# Nanobody against a tetratricopeptide repeat protein: mutations at the interface

The target is a tetratricopeptide repeat protein from Gammaproteobacteria, possibly one domain of a longer chain. Such repeats are pairs of packed helices that often serve as docking surfaces for other proteins.

Target sequence: MDTIIKQAIELRKEAKYQESRDLLATLLDDEKYAAKAHLHIAWSYDNQGKEQQAIEHYVLSLSGVLSSVERFDALFGLASTYRSLGLYAEALSYFEQTK

The binder is a nanobody, a single antibody domain that reads its target mainly through three loops, CDR1 to CDR3.

Starting design: QVQLVESGGRLVQTGGSLRLSCAASGDTSSIRAMGWFRQAPGKEREFVAAILLSSGSTYYADSVAGRFTISRDNAKNTVALQMNSLKPEDTAIYYCAALVLLSSTKAKWYWGQGTQVTVSS

Folding the sequences together gives this model.
Amino acid sequence: MDTIIKQAIELRKEAKYQESRDLLATLLDDEKYAAKAHLHIAWSYDNQGKEQQAIEHYVLSLSGVLSSVERFDALFGLASTYRSLGLYAEALSYFEQTK
Amino acid sequence: QVQLVESGGRLVQTGGSLRLSCAASGDTSSIRAMGWFRQAPGKEREFVAAILLSSGSTYYADSVAGRFTISRDNAKNTVALQMNSLKPEDTAIYYCAALVLLSSTKAKWYWGQGTQVTVSS
Repeated sequence: MDTIIKQAIELRKEAKYQESRDLLATLLDDEKYAAKAHLHIAWSYDNQGKEQQAIEHYVLSLSGVLSSVERFDALFGLASTYRSLGLYAEALSYFEQTK
Repeated sequence: QVQLVESGGRLVQTGGSLRLSCAASGDTSSIRAMGWFRQAPGKEREFVAAILLSSGSTYYADSVAGRFTISRDNAKNTVALQMNSLKPEDTAIYYCAALVLLSSTKAKWYWGQGTQVTVSS
């Protein structure tokens, strides 16, 4: 399962975004890995500038099981994405949660 | 609404080969991956192999890598598992599985009834 995440990261680096997300989707029915899969799906959408889809997956990742580093990454990503959409109150709220 | 039918499970000797086949029917438009899981007596169901339908890319559990090959068969919604160099520890019920997207954010594996593979020493 960690091999799937590593491969999905490589696919994203190669700009194969949908292929990366399709691979990550195989983990969404596994409660151990679903939150981490959502985080990486959100990164994939962010890299494409698809902010609203990215937000949806950041929120789902934060509702599941994440390490403290992964939680920081999800909060920061969510805040940054809200800021780029001009939603500054929401962005500030999530940036404050990273502290 | 996805129906999965496996075939090909039987008794084989250690070192032997076996080919499993699976066909998906019903509401197949949302299938994004197909694969195989297995369950040995007294153990949890474990991942064996998968193929992504969009790209054809394949993925394997470490315990079977290099010995098993998943492929698409002659039809779009048919997959096969070629199992070579079989070992007694490969003895299990093998389940065909399909990953179905339920929404933009949810996916679920659906399972067939299973086919028994027994590898004798």

Residues are numbered sequentially along each chain, not by an antibody scheme. A model computes the structures and the outcomes alike; nothing here has been tested at the bench.

In the modelled starting complex, CDR2 lies along a target helix. Binder Leu52 sits against the target's Asp22 and Leu23, Ser54 hydrogen-bonds to Asp22, and Ser55 and Ser57 both hydrogen-bond to Glu19. Tyr59 covers Gln7 and Leu23. CDR3 takes the neighbouring stretch: Leu99 rests on Ala25 and Thr26, Thr105 on His57 and Leu60, Ala107 on Leu28, and Lys108 beside Asp29. Trp109 covers Thr26 and hydrogen-bonds to its backbone, while its own backbone bonds to Asp29.

Each round mutates the parent sequence, meaning the best design so far. A variant replaces the parent only if it is predicted to do better.

## 1. L99I and T105I

Both mutations are in CDR3. In the parent sequence, Leu99 contacts the target's Ala25 and Thr26, and Thr105 contacts His57 and Leu60. Each residue becomes isoleucine, which is branched next to the backbone.

The pair is predicted to be severely damaging, and the parent sequence stays. The model no longer places either new side chain with confidence. Leucine's particular shape may matter at 99, but the round cannot separate the two mutations.

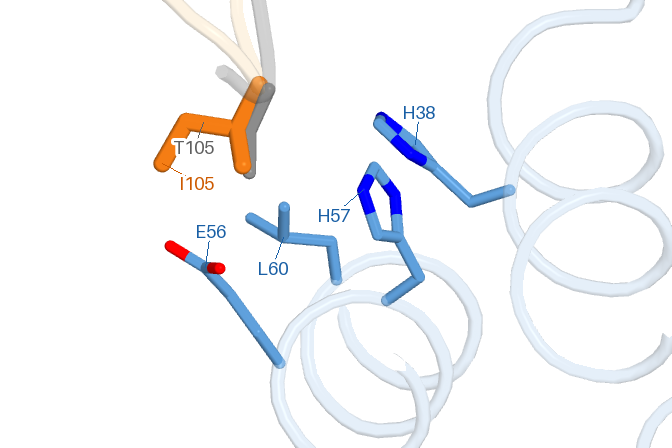
Close-up of T105I, old side chain gray and new one orange, with the target's His38, Glu56, His57 and Leu60 in blue. These views use one predicted model apiece and draw its polar contacts as dashes; the text counts only contacts that most of the models share.

## 2. S30N

Ser30 is in CDR1 and has no lasting contact with the target. Asparagine is larger and still polar.

The mutation is predicted to be tolerated, with no real change in ranking, so the parent sequence is kept. Asn30 does not reach the target either. Nearby, binder Arg32 now forms a salt bridge with the target's Asp22, yet this brings no visible benefit.

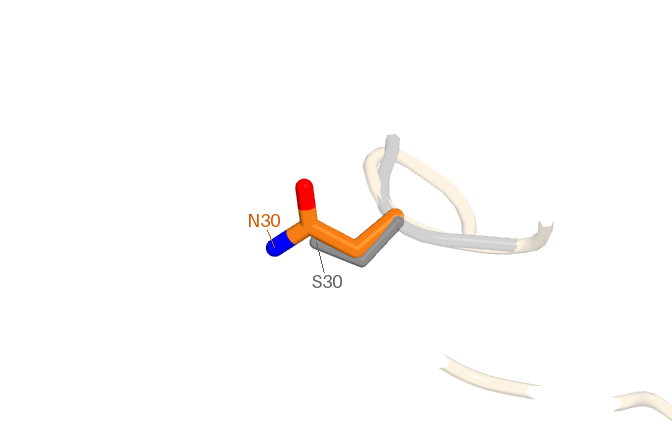
Close-up of S30N, with no target residue near enough to be drawn.

## 3. A33V and L52Y

Ala33, in CDR1, only grazes the target's Thr26. Leu52, in CDR2, lies against Asp22 and Leu23. The first mutation adds a little bulk, and the second swaps a compact greasy side chain for a large aromatic one with a hydroxyl.

This variant underperforms the parent sequence in silico by a wide margin and is dropped. Neither new residue has a trustworthy placement. Tyrosine may be too big for the space leucine fills, though A33V could share the blame.

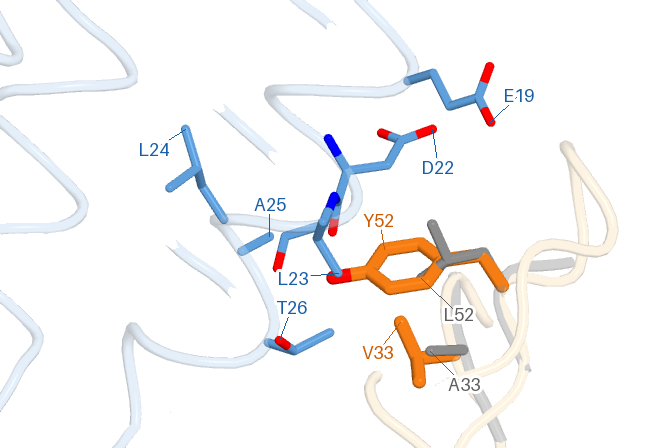
Close-up of L52Y and A33V laid onto the earlier design's pose, with the target's Glu19, Asp22, Leu23, Leu24, Ala25 and Thr26.

## 4. S54F and Y59L

Both positions are in CDR2. Ser54 hydrogen-bonds to the target's Asp22, and Tyr59 covers Gln7 and Leu23. The mutations put an aromatic ring at 54 and remove one at 59.

Together they are expected to reduce affinity strongly, so the parent sequence stands. The predicted interface is no longer reliable at either position. Phenylalanine cannot hydrogen-bond to Asp22 through its side chain, which is one plausible cause; the loss of Tyr59 is another.

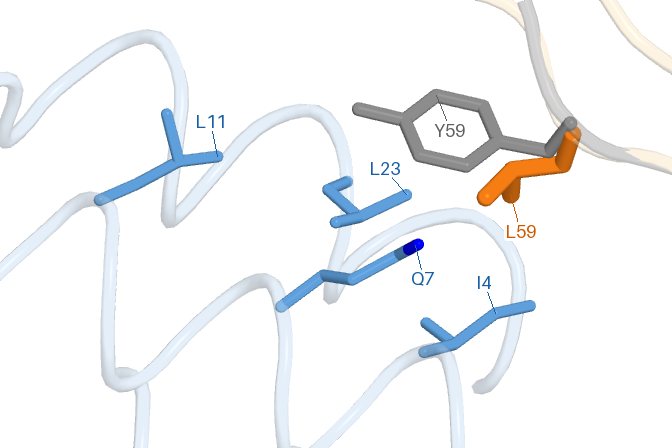
Close-up of Y59L laid onto the earlier design's pose, with the target's Ile4, Gln7, Leu11 and Leu23.

## 5. S57G and L99A

Ser57, in CDR2, hydrogen-bonds to the target's Glu19. Leu99, in CDR3, contacts Ala25 and Thr26. Glycine removes the first side chain entirely, and alanine cuts the second down to a stub.

In silico, the double mutant falls far behind the parent sequence, which is retained. No dependable pose remains for either residue. Both mutations discard a contact, so the round alone does not show which matters more.

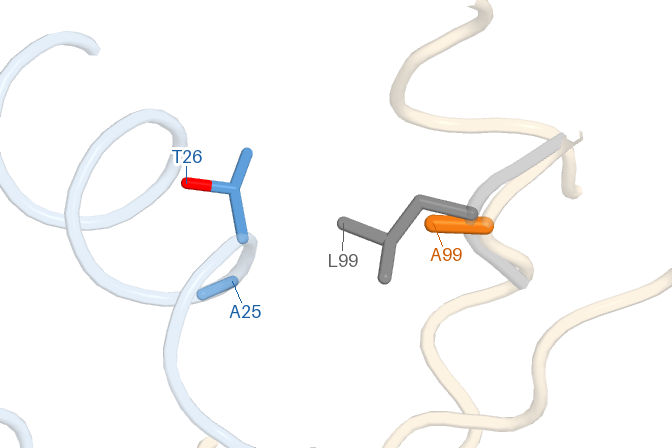
Close-up of L99A laid onto the earlier design's pose, with the target's Ala25 and Thr26.

## 6. S57G

Here the CDR2 mutation is made by itself, again giving up the serine's hydrogen bond to the target's Glu19.

It is predicted to be advantageous, and S57G is carried into the parent sequence. Gly57 only brushes Glu19, but binder Tyr59 now hydrogen-bonds to that same residue. Glycine's small size may let Tyr59 take over this contact. The result also points to L99A, or its combination with S57G, as the source of trouble in round 5.

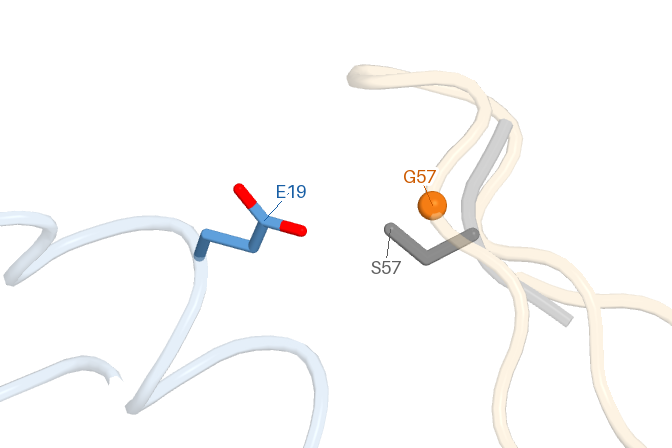
Close-up of S57G beside the target's Glu19.

## 7. Y59L and L101P

In the new parent sequence, CDR2's Tyr59 covers the target's Gln7, Leu11 and Leu23 and hydrogen-bonds to Glu19. Leu101, in CDR3, makes only slight contact with Ala25. Leucine keeps the greasy character at 59 but lacks the ring and hydroxyl; proline stiffens the loop at 101.

The pair is expected to reduce affinity sharply and is not kept. The model gives no reliable position for either side chain. Leucine cannot make tyrosine's hydrogen bond, although a proline in CDR3 could be disruptive by itself.

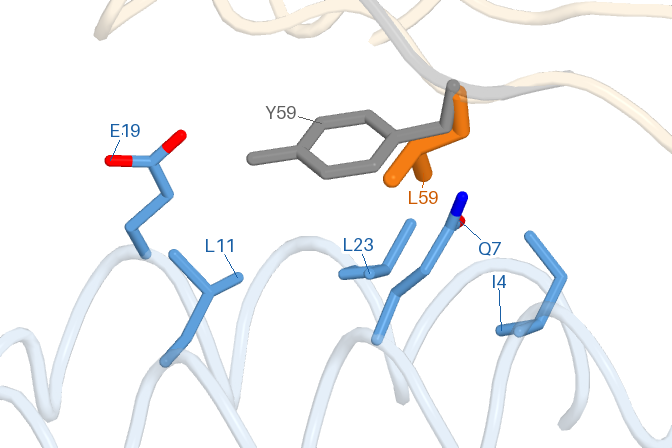
Close-up of Y59L laid onto the earlier design's pose, with the target's Ile4, Gln7, Leu11, Glu19 and Leu23.

## 8. L99F and L101R

Both mutations enlarge CDR3 side chains. Leu99 contacts the target's Ala25 and Thr26, while Leu101 lightly touches Ala25.

The variant is predicted to be highly damaging, leaving the parent sequence in place. Confidence in both placements is lost. Phenylalanine is greasy like leucine but bulkier, so a size limit at 99 is possible; the new charge at 101 may contribute.

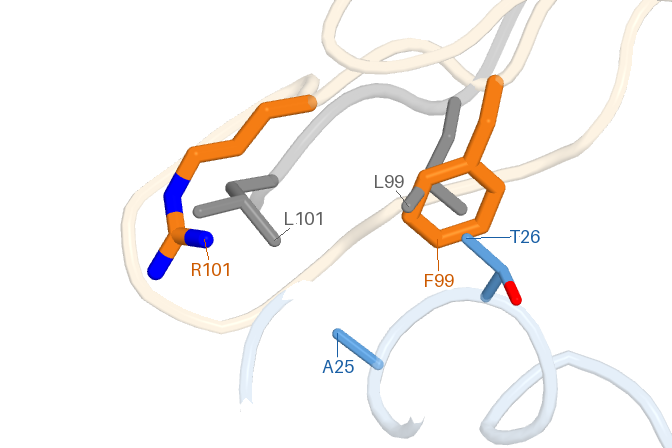
Close-up of L99F and L101R, with the target's Ala25 and Thr26.

## 9. L99Q and A107H

Leu99 again starts from its contacts with the target's Ala25 and Thr26. Ala107, also in CDR3, lightly touches Ala25, Leu28 and Asp29. Glutamine is polar, and histidine is much larger than alanine.

The combination underperforms by a large margin in silico, and the parent sequence remains. Neither residue keeps a confident place at the interface. A polar side chain is probably a poor match for Ala25, but A107H is not tested separately.

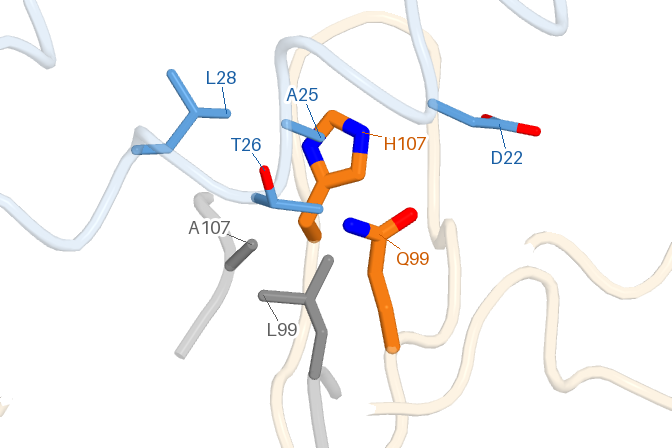
Close-up of A107H and L99Q, with the target's Asp22, Ala25, Thr26 and Leu28.

## 10. G57R

Gly57, adopted in round 6, just brushes the target's Glu19. Arginine brings a positive charge towards that acid, along with a long side chain.

Despite the attractive pairing on paper, the mutation is expected to reduce affinity greatly, and glycine stays. The model cannot settle on a pose for Arg57. Its bulk probably outweighs any gain from the opposite charge.

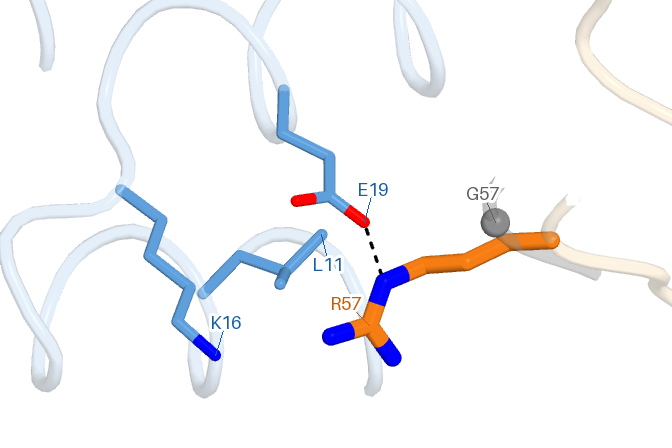
Close-up of G57R, with the target's Leu11, Lys16 and Glu19.

## 11. L99V

This time Leu99 changes alone. Valine is also greasy but slightly smaller than leucine, which contacts the target's Ala25 and Thr26.

Even this modest mutation is predicted to be strongly damaging, so the parent sequence keeps leucine. Val99 still touches Thr26 but no longer Ala25. Ser54's hydrogen bond to Asp22, Tyr59's to Glu19 and Trp109's to the backbone of Thr26 also vanish. Arg32 gains a salt bridge with Asp22, and Leu52 moves against Glu19, without making up the difference. Valine is likely too short to hold leucine's contacts.

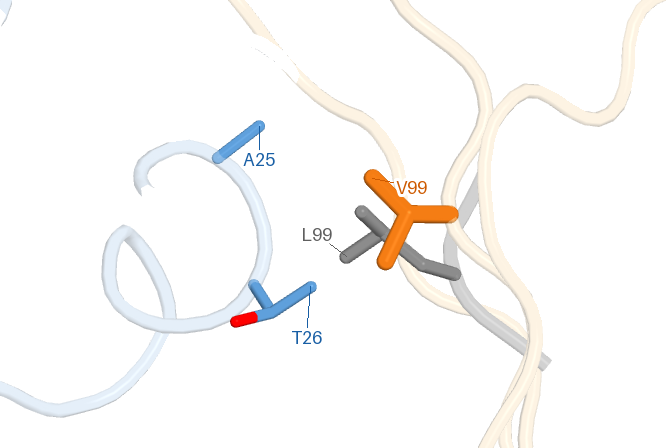
Close-up of L99V, with the target's Ala25 and Thr26.

## 12. Y59S and K108H

Tyr59 covers the target's Gln7, Leu11 and Leu23 and hydrogen-bonds to Glu19. Lys108, in CDR3, lies beside Asp29. Serine keeps a hydroxyl but loses the ring, and histidine is less reliably charged than lysine.

The double mutant is expected to bind far more weakly, and neither mutation is adopted. Both residues lose their confident placement. Serine is too small to cover what tyrosine covers, though K108H may add to the loss.

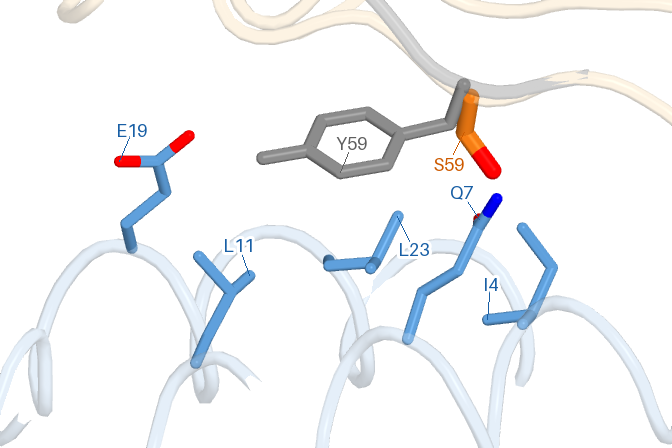
Close-up of Y59S laid onto the earlier design's pose, with the target's Ile4, Gln7, Leu11, Glu19 and Leu23.

## 13. S104A

Ser104, in CDR3, lightly touches the target's Glu56 and His57. Alanine removes its hydroxyl.

The mutation is predicted to be tolerated, performing much like the parent sequence, which is left as it is. Ala104 still grazes His57 but not Glu56. The hydroxyl apparently contributes little here.

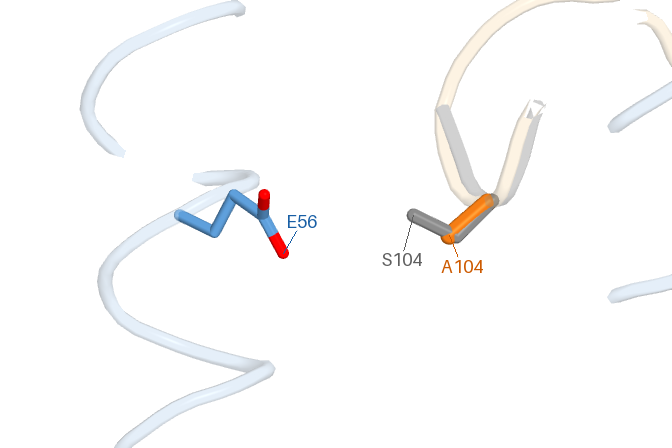
Close-up of S104A, with the target's Glu56.

## 14. L52H and Y59V

Both mutations fall in CDR2. Leu52 lies against the target's Asp22 and Leu23, while Tyr59 covers Gln7, Leu11 and Leu23 and hydrogen-bonds to Glu19. Histidine makes 52 more polar, and valine makes 59 smaller and purely greasy.

In silico, this variant does far worse than the parent sequence and is discarded. The model loses its grip on both positions. Valine offers neither tyrosine's reach nor its hydroxyl, but L52H could be equally responsible.

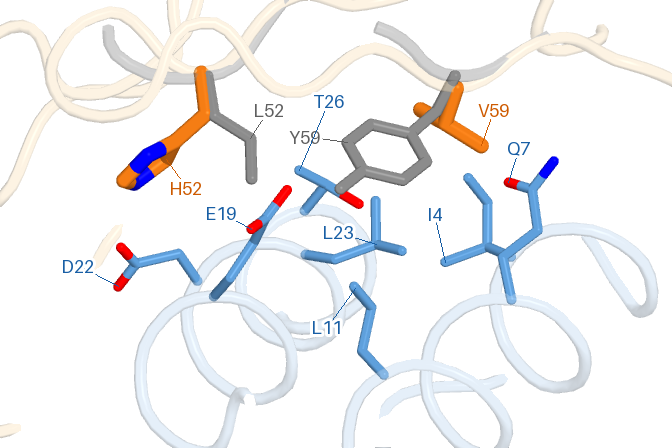
Close-up of Y59V and L52H laid onto the earlier design's pose, with the target's Ile4, Gln7, Leu11, Glu19, Asp22, Leu23 and Thr26.

## 15. L52R and A107V

Leu52 starts from the same contacts with the target's Asp22 and Leu23. Ala107 lightly touches Ala25, Leu28 and Asp29. Arginine introduces length and charge at 52, and valine adds modest bulk at 107.

The pair is predicted to be very damaging, and the parent sequence is unchanged. Neither side chain can be placed with confidence. A charged group is a poor partner for Leu23, even with Asp22 close by, though A107V remains a possible contributor.

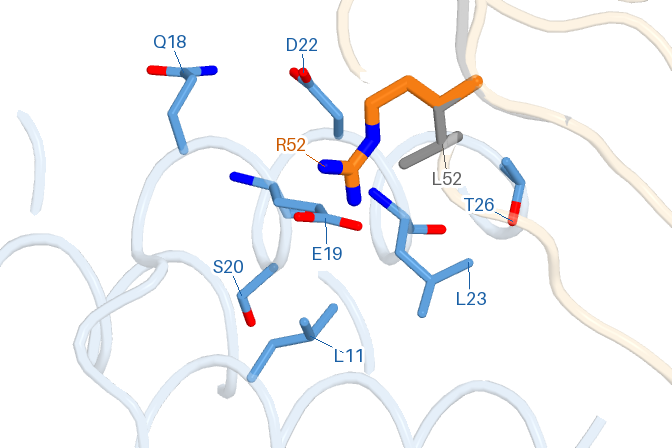
Close-up of L52R laid onto the earlier design's pose, with the target's Leu11, Gln18, Glu19, Ser20, Asp22, Leu23 and Thr26.

## 16. S30N and S54R

S30N returns, now alongside a mutation in CDR2. Ser30 has no lasting target contact, whereas Ser54 hydrogen-bonds to the target's Asp22. Arginine at 54 is long and positively charged.

The variant outperforms the parent sequence in silico, and both mutations are carried forward. Arg54 forms a salt bridge with Asp22, and also lies against Gln18 and hydrogen-bonds to it. Asn30 still touches nothing. Opposite charges probably favor Arg54, and S30N's neutral showing in round 2 suggests that S54R accounts for most of the gain.

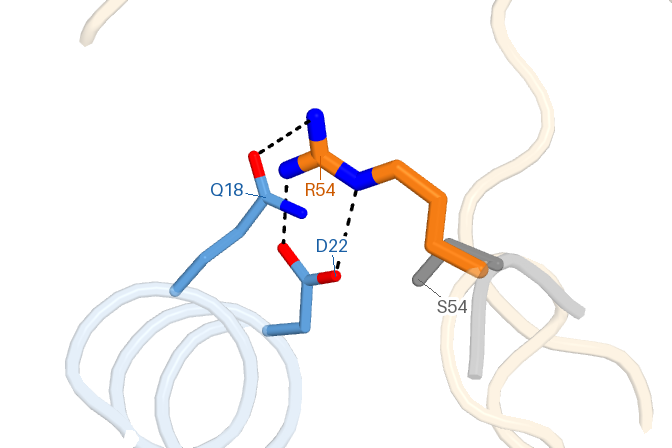
Close-up of S54R, with the target's Gln18 and Asp22.

## 17. K106L

Lys106 is in CDR3 and has no lasting contact with the target. Leucine replaces its charge with a greasy side chain.

The mutation is predicted to be neutral, so the parent sequence keeps lysine. Leu106 finds no steady partner on the target either, in keeping with a position that plays little part in the interface.

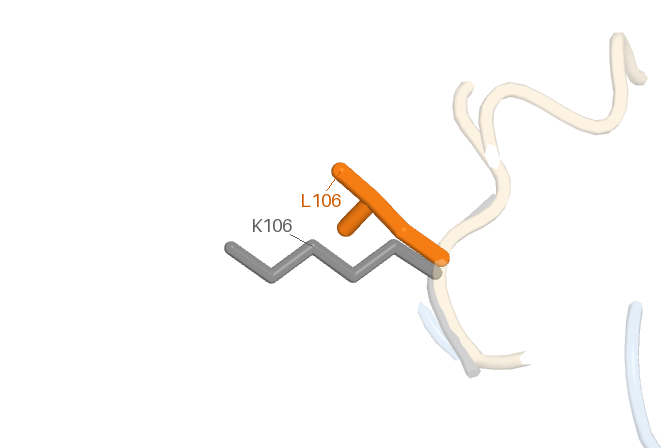
Close-up of K106L, with no target residue near enough to be drawn.

## 18. R32S and M34V

Both mutations are in CDR1. Arg32 makes slight contact with the target's Asp22, and Met34 has no lasting contact. Serine is short and uncharged; valine is smaller than methionine.

Together they are expected to enhance affinity, and both enter the parent sequence. Neither new residue makes a steady contact with the target, so the contacts do not explain the gain, nor can it be assigned to one mutation.

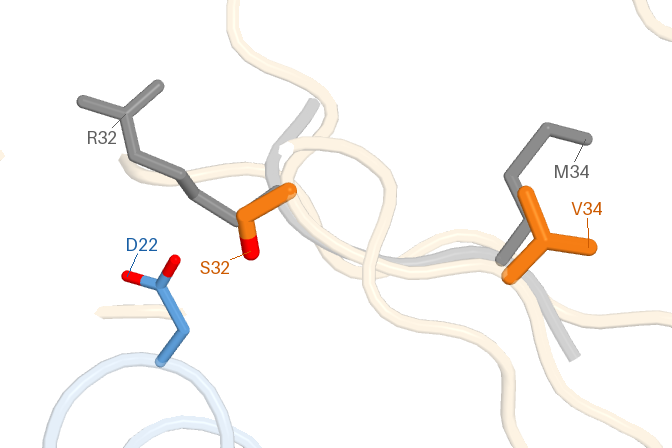
Close-up of R32S and M34V, with the target's Asp22.

## The final design

The last parent sequence is the best design overall. It carries S30N, R32S, M34V, S54R and S57G, and is predicted to be far better than the starting design.

Final design: QVQLVESGGRLVQTGGSLRLSCAASGDTSNISAVGWFRQAPGKEREFVAAILLRSGGTYYADSVAGRFTISRDNAKNTVALQMNSLKPEDTAIYYCAALVLLSSTKAKWYWGQGTQVTVSS

Its modelled interface is confident. Besides the CDR contacts, the framework contributes: Glu44 forms a salt bridge with the target's Lys32, Phe47 rests on Ile4, and Asp62 hydrogen-bonds to Thr3.

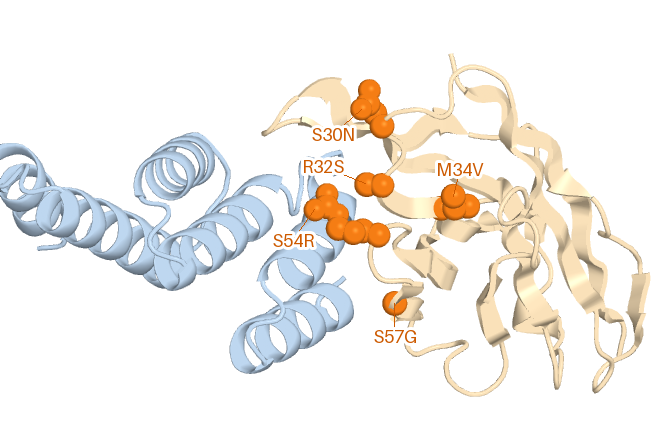
The whole final complex, target pale blue and binder pale orange, with side chains that differ from the start as orange spheres.

## What this target wants from a binder

The predictions favor a greasy centre with polar and charged contacts around it. Leucine at 99, against the target's Ala25 and Thr26, is the clearest requirement. Isoleucine, alanine, phenylalanine, glutamine and valine all accompany large losses, and valine does so alone. Leucine at 52, against Asp22 and Leu23, also looks worth keeping: tyrosine, histidine and arginine all fail there, though always with a second mutation present.

At 59, the predictions favor tyrosine, which combines a broad ring with a hydrogen bond to Glu19. Leucine, serine and valine each appear in failed variants, but never alone.

Positive charge suits this acidic surface only where it fits. Arginine at 54 appears to work well, reaching Asp22 and Gln18, whereas arginine at 57 is predicted to be damaging even beside Glu19. Glycine is the better choice at 57. Lysine at 108, near Asp29, is a sensible residue to keep, although its only replacement is tested together with Y59S.

Positions 30, 104 and 106 tolerate the single changes tried and offer little leverage. Ser55 and Trp109 make persistent contacts but are never mutated, so their importance is inferred from the modelled structure alone. Above all, the predictions advise against resizing Leu99, placing bulk at 57, or trading away Tyr59.